# Editing an antibody Fv against a GST C-terminal domain-containing protein

The target is a GST C-terminal domain-containing protein from Ktedonobacteraceae.

Target sequence: MIMNRDNPSDPLTAFNAIVDQFLRECCTLGEQYTIEDSLLFANFHAYWKHITADTSYPALLGQFRVALTQRKFHATGGKRPTWHGITLR

Starting Fv, with heavy (HC) and light (LC) chains each numbered sequentially: VH: QVQLVQSGAEVKKPGASVKLSCKASGYTFTGVLMHWVRQAPGQSLEWLGWIYPEDGETQYSQKFQDRVTITRDTSARTSYMELSSLRSGDTAVYFCAREFSFAQQGFFAYWGKGTLVTVSS VL: DIQMTQSPDSLAVSLGERATINCKSSQSLSYYYDYTYFLAWYQQKPGQPPKVLIYWTSSRYSGVPDRFSASGSGTDFTLTISSLQAADVAVYYCHQSSPDTDTFGQGTKVEIK

The two are predicted to dock like this:
């Protein structure tokens, strides 16, 4: 890809900006790290509720997984997957 | 392009077992969940279970867990579904179906054409 | 186990009119932290496998015409065909996907009146 959108009022642009903030403020990157999807998402969800004053977002779990995949993170496992290259601070 | 090619129709007697196959092409077989779903004539869809082909992890419907086994052969890019102790109520078309991707999951974007299994005495 | 109940079982609608199909789950599809499990809608014509129309409650799958829309939350979900066409005669299924199970509704047959 391609650059981020230049219009921060667009819902998708705002969502991705919050994902990037979460990754910067709450996560540690490194090839040796792993974390269960349920734990990573629970922390992102709490972050989301804090940042947006509890504004709902359709399919937040699925959108979060898409955002991580777009940023080249990899997960393994079935419906209880593990992310690689990332963990919580 | 994604293709799911299923094995041919089967006729079985009550008490027998059937093992159906679903050969996948056009994607990385190991990285996406494969589901099995059946449909009796004139009836709704019934989910049987899924397999994650990378490690063989499975989850089965509570209704079928004592009789269904889902497996895979990663070198053949094929999933198998075996149903044991067949009875006339197991007559149905059996589909394999694939989720769209790991990230965009929760729906079955690709389906095989189905395999008719007929159980009759 | 989560049960999915559709209504009506069958529906006859004049060409160009709105068709509305409801799907109700036996328990809330909201999961911890106020998000919804995955809810999808499928179209199935005789002799064919189902085709996905809607995923994640309201997202239209690629190639699906704009006349299909969907919404819902909690236990109540709706598929709408805003202007029924002959090609839309089919059986429609809702489907929930949770970590432990996948469940389909019993189907709704849509016919031309």

All structures and binding effects here are computed, not measured in a laboratory.

## HC E57N and LC Y32H/Y33T

This mutant is predicted to bind worse than the starting design, which remains the incumbent. HC Glu57 in CDR-H2 originally hydrogen-bonds to the backbone of target Gly78, while the two CDR-L1 tyrosines make no steady contact. The mutant cannot be placed reliably, so the cause is unclear.

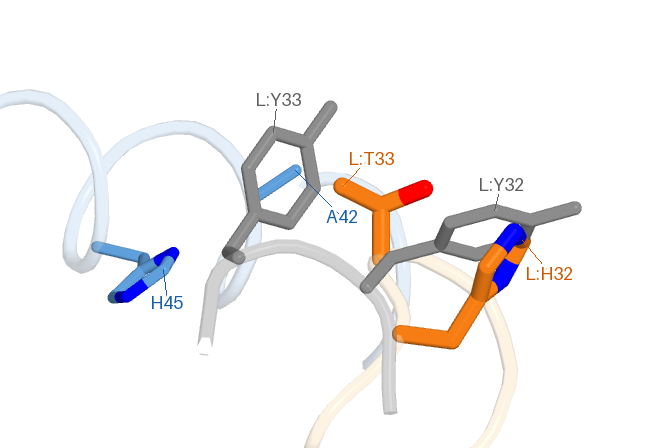
LC Y32H/Y33T overlaid on the earlier pose near target Ala42 and His45, with old side chains gray, new ones orange and target residues blue. Throughout, dashed lines are the polar contacts of just the one model drawn; the text follows the consensus of the predictions, so the two can differ.

## HC Y52F and LC Y35K

Predicted binding is essentially unchanged, and the incumbent stays. In CDR-H2, Phe52 keeps the tyrosine's packing against target Gly77 and Gly78 and adds Thr76, suggesting that the hydroxyl is dispensable. LC Lys35 gives up a faint touch on target Leu60. Elsewhere, HC Leu33 and Gln105 lose contacts with target Lys79 and Arg65, respectively.

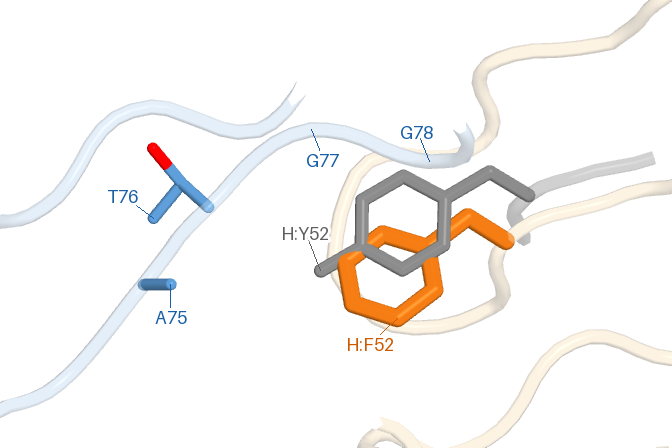
HC Y52F beside target Ala75 through Gly78.

## HC Y52R/E57Y

The mutant is predicted to bind far more weakly. It replaces both the ring lying against target Gly77 and Gly78 and the glutamate bonded to Gly78, and no dependable pose emerges. Arginine may be unwelcome near target Lys79 and Arg80, but neither edit is tested alone.

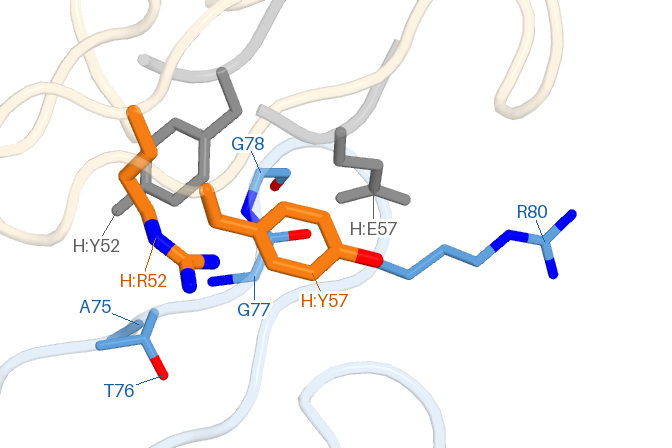
HC Y52R/E57Y near target Thr76, Gly77, Gly78 and Arg80.

## HC A103V and LC W56E/D100L

Predicted binding is sharply reduced. In the incumbent, HC Ala103 in CDR-H3 rests on target Arg65 and Val66, LC Trp56 in CDR-L2 covers Ala59, Gly62 and Gln63, and LC Asp100 in CDR-L3 grazes Arg80. Trading a broad ring for a carboxylate could be costly, though the mutant's uncertain pose leaves this unresolved.

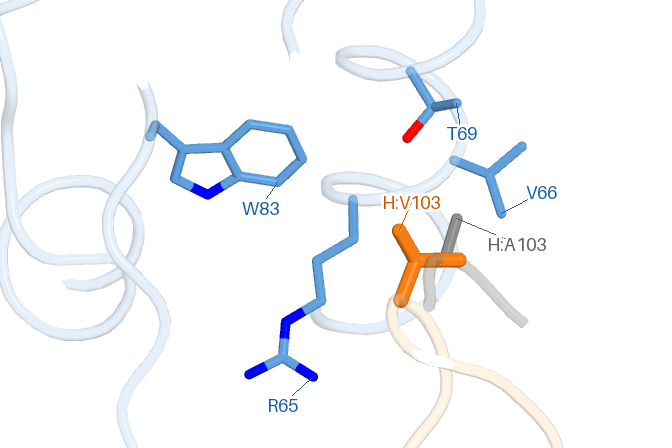
HC A103V near target Arg65, Val66, Thr69 and Trp83.

## HC Q104V/Q105P and LC Y35D

This mutant is predicted to bind more tightly and becomes the incumbent. In CDR-H3, Val104 loses a marginal contact with target Val66, and Pro105 only brushes Arg65, to which the glutamine hydrogen-bonded. LC position 35 shifts its light touch from target Leu60 to Ser56. These contacts do not explain the gain, although proline might stiffen the loop helpfully.

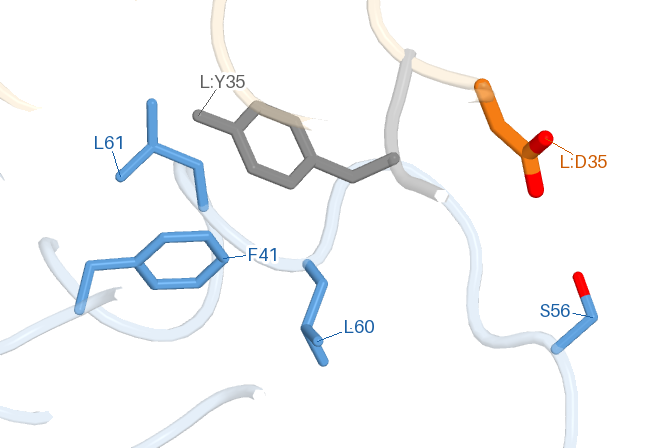
LC Y35D near target Phe41, Ser56, Leu60 and Leu61.

## HC E54D/F102P

The pair is far inferior by the score. HC Glu54 in CDR-H2 only skims target His74 and Thr76. HC Phe102 in CDR-H3, however, packs against target Arg65, Ala75, Pro81 and Trp83, and its backbone hydrogen-bonds to Arg65. The mutant has no reliable pose, and losing the ring is the likelier cause.

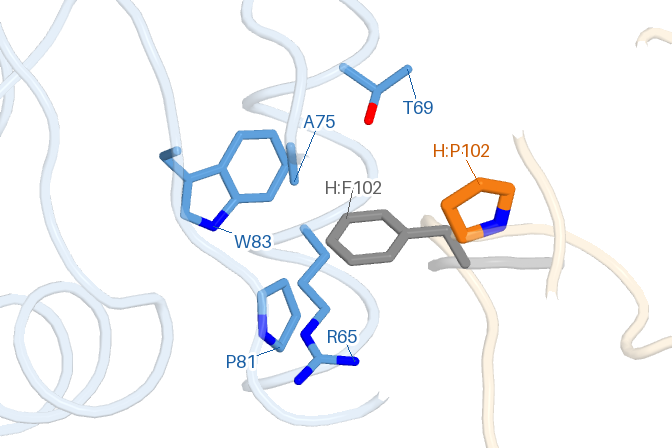
HC F102P among target Arg65, Ala75, Pro81 and Trp83.

## LC T36F

Predicted binding is improved, making this the new incumbent. Thr36 in CDR-L1 scarcely reaches target Ala59, whereas phenylalanine packs against Leu61, as LC Phe38 now does too. Covering this helical leucine with nonpolar rings plausibly outweighs the packing lost between HC Tyr52 and target Thr76 and between LC Tyr33 and Leu61.

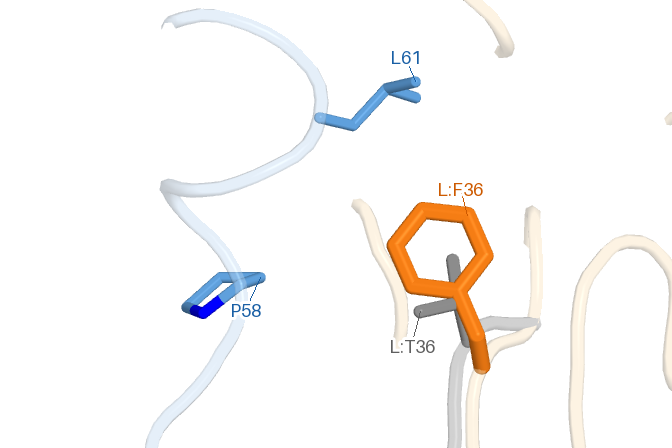
LC T36F near target Pro58 and Leu61, with the old binder overlaid on the new pose.

## HC F102P and LC D100S

This mutant is predicted to bind much worse. It removes the CDR-H3 ring along with the salt bridge that LC Asp100 now makes to target Arg80. No trustworthy pose results, and either loss could contribute.

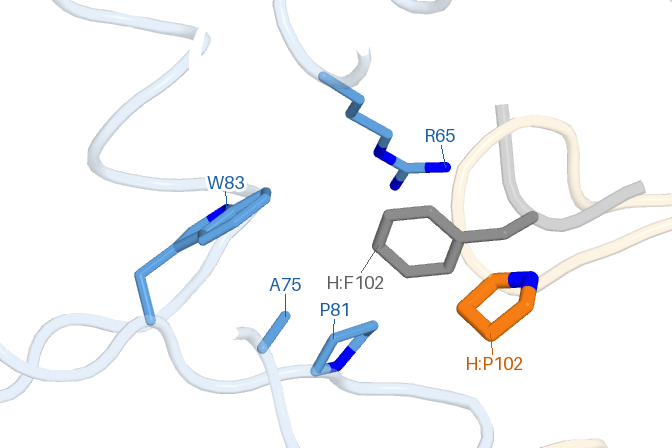
HC F102P facing target Arg65, Ala75, Pro81 and Trp83.

## LC Y33H

Predicted binding stays about level, so the incumbent keeps Tyr33. Both tyrosine and histidine pack against target Phe41 and His45, suggesting that either flat ring serves at this CDR-L1 position.

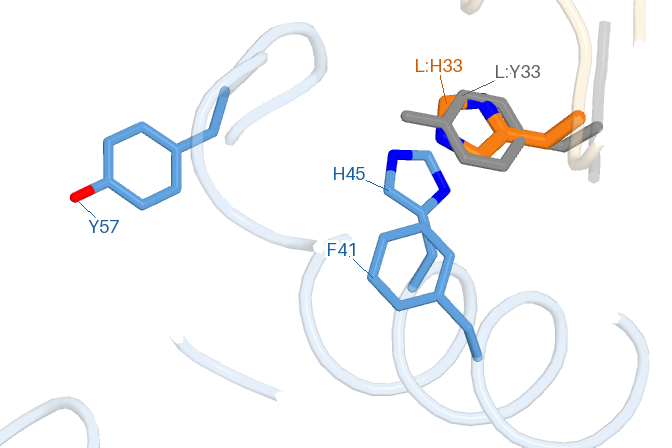
LC Y33H beside target Phe41, His45 and Tyr57.

## LC Y32L

The mutant is predicted to bind more weakly. LC Tyr32 has by now joined the interface, packing on target Ser38, Phe41 and Leu61 and hydrogen-bonding to Asp37 and Arg65. Leucine keeps the packing but has no hydroxyl for those bonds, which probably explains the decline. LC Phe38 also slips off Leu61.

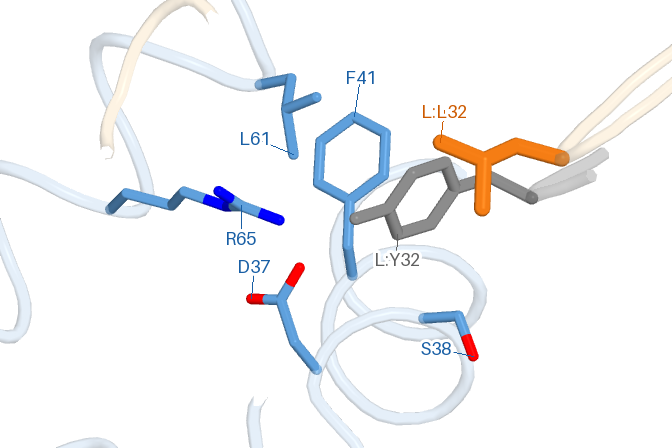
LC Y32L among target Asp37, Ser38, Phe41, Leu61 and Arg65.

## HC F102M

This single edit is predicted to bind far worse. Methionine preserves the backbone hydrogen bond to target Arg65 but loses the packing on Arg65, Ala75, Pro81 and Trp83, and LC Phe38 loses its contact with Leu61. Hydrophobicity alone seems insufficient, as a flexible chain cannot supply the ring's broad, rigid face.

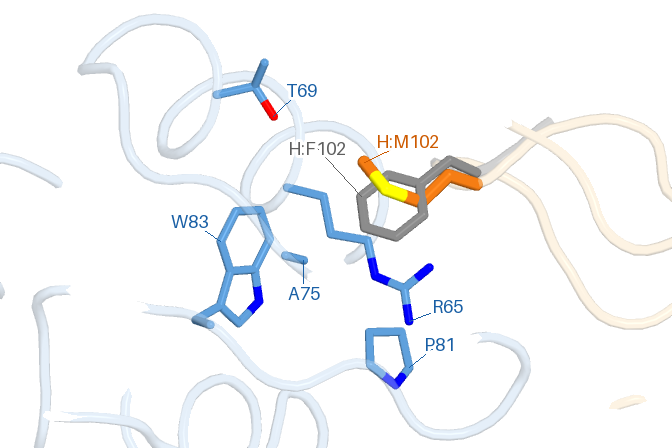
HC F102M among target Arg65, Ala75, Pro81 and Trp83.

## HC E57K/A103V

Predicted binding is reduced. HC Lys57 forfeits the hydrogen bond to target Gly78 and brings positive charge toward an already basic loop. HC Val103 extends alanine's packing on target Gly62 to Arg65 and Val66, so added contact does not ensure a gain. Either edit may be responsible.

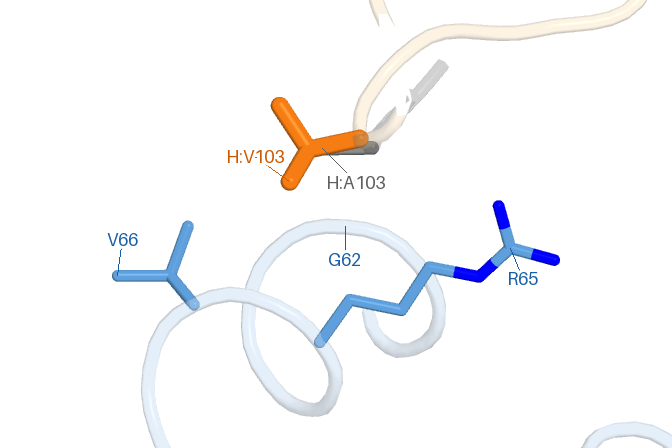
HC A103V against target Gly62, Arg65 and Val66.

## HC F108L and LC P99K

The mutant is superior by the score and takes over as incumbent. HC position 108 in CDR-H3 has no steady target contact before or after. In CDR-L3, Pro99 packed on target Arg80, whereas Lys99 hydrogen-bonds to Lys79 through its backbone.

LC Tyr31 and Ser97 also gain hydrogen bonds to Lys79, while LC Ser98 loses its own and HC Glu57 releases Gly78. Removing proline frees a backbone NH and may let the loop resettle, but HC F108L could contribute too.

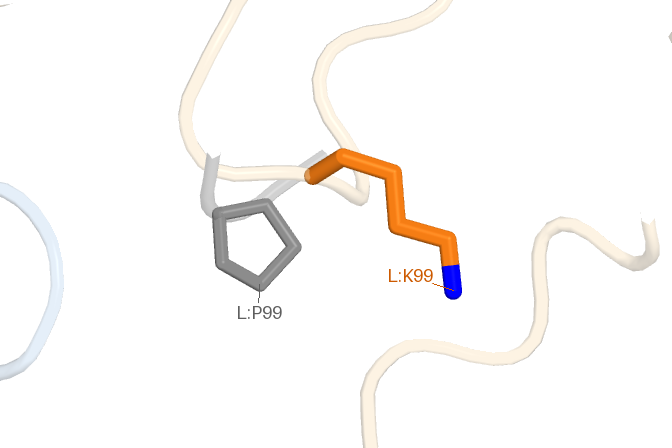
LC P99K, with the old binder overlaid on the new pose and no target residue close enough to draw.

## HC F100P and LC K99P

This mutant is predicted to bind worse, and the incumbent holds. Restored LC Pro99 packs on target Arg80 again, and Ser98 regains its bond to Lys79, but the new bonds from LC positions 31, 97 and 99 disappear. That reversal supports a role for position 99, although HC Pro100, which like the phenylalanine makes no steady contact, might distort CDR-H3.

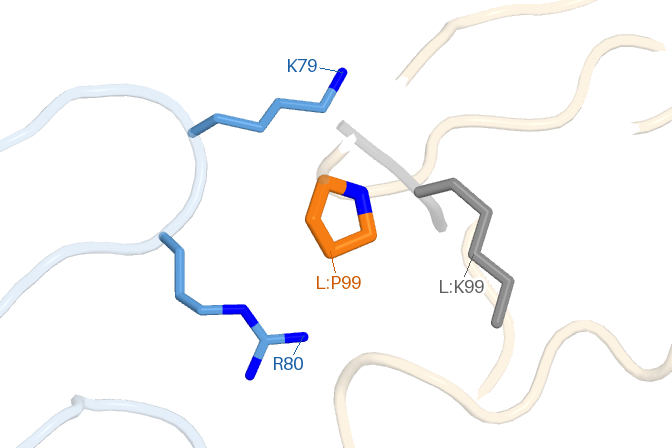
LC K99P near target Lys79 and Arg80, with the old binder overlaid on the new pose.

## HC F102V and LC D100E

Predicted binding is greatly reduced, with no convincing pose. Valine is probably too short to span target Arg65, Ala75, Pro81 and Trp83 as HC Phe102 does. LC Glu100 retains the charge used in the salt bridge to target Arg80 but has a longer reach, and its separate effect is unknown.

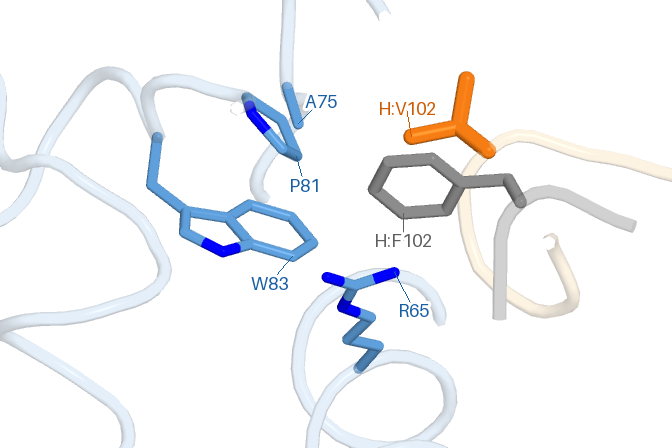
HC F102V near target Arg65, Ala75, Pro81 and Trp83.

## The final design

The best design carries HC Q104V/Q105P/F108L and LC Y35D/T36F/P99K. It is predicted to bind far more tightly than the start, with a confidently modelled interface.

Final sequence: VH: QVQLVQSGAEVKKPGASVKLSCKASGYTFTGVLMHWVRQAPGQSLEWLGWIYPEDGETQYSQKFQDRVTITRDTSARTSYMELSSLRSGDTAVYFCAREFSFAVPGFLAYWGKGTLVTVSS VL: DIQMTQSPDSLAVSLGERATINCKSSQSLSYYYDDFYFLAWYQQKPGQPPKVLIYWTSSRYSGVPDRFSASGSGTDFTLTISSLQAADVAVYYCHQSSKDTDTFGQGTKVEIK

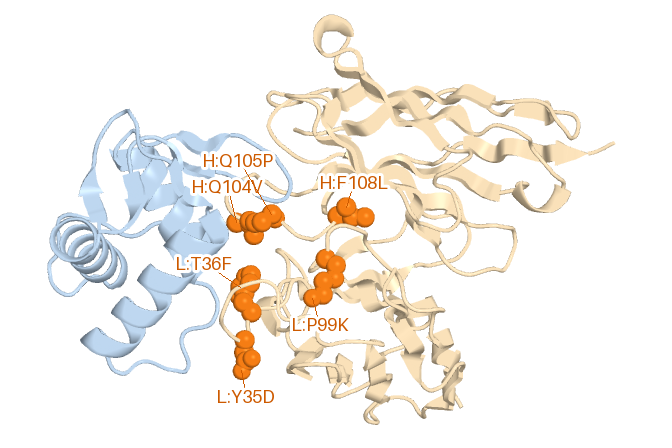
The final complex, with the target pale blue, the binder pale orange and side chains that differ from the start as orange spheres.

## What this target wants from a binder

The predictions favor phenylalanine at HC 102, set against target Arg65, Ala75, Pro81 and Trp83. On the target's helices, they favor a ring with a hydroxyl at LC 32 to reach Asp37 and Arg65, and aromatic cover for Leu61 from LC Phe36, alongside Phe38 and Trp56. LC 33 accepts tyrosine or histidine.

The target loop from Gly77 to Arg80 is met by packing from HC Leu33, Trp50 and a ring at 52. Its Lys79 hydrogen-bonds with LC Tyr31, Ser97 and the backbone of Lys99, while LC Asp102 and Asp100 form salt bridges with Lys79 and Arg80, respectively.

The predictions most clearly disfavor losing the ring at HC 102 or replacing LC Tyr32 with leucine. More tentatively, because those edits came in combinations, they disfavor proline at LC 99, valine at HC 103 and positive charge at HC 52 or 57.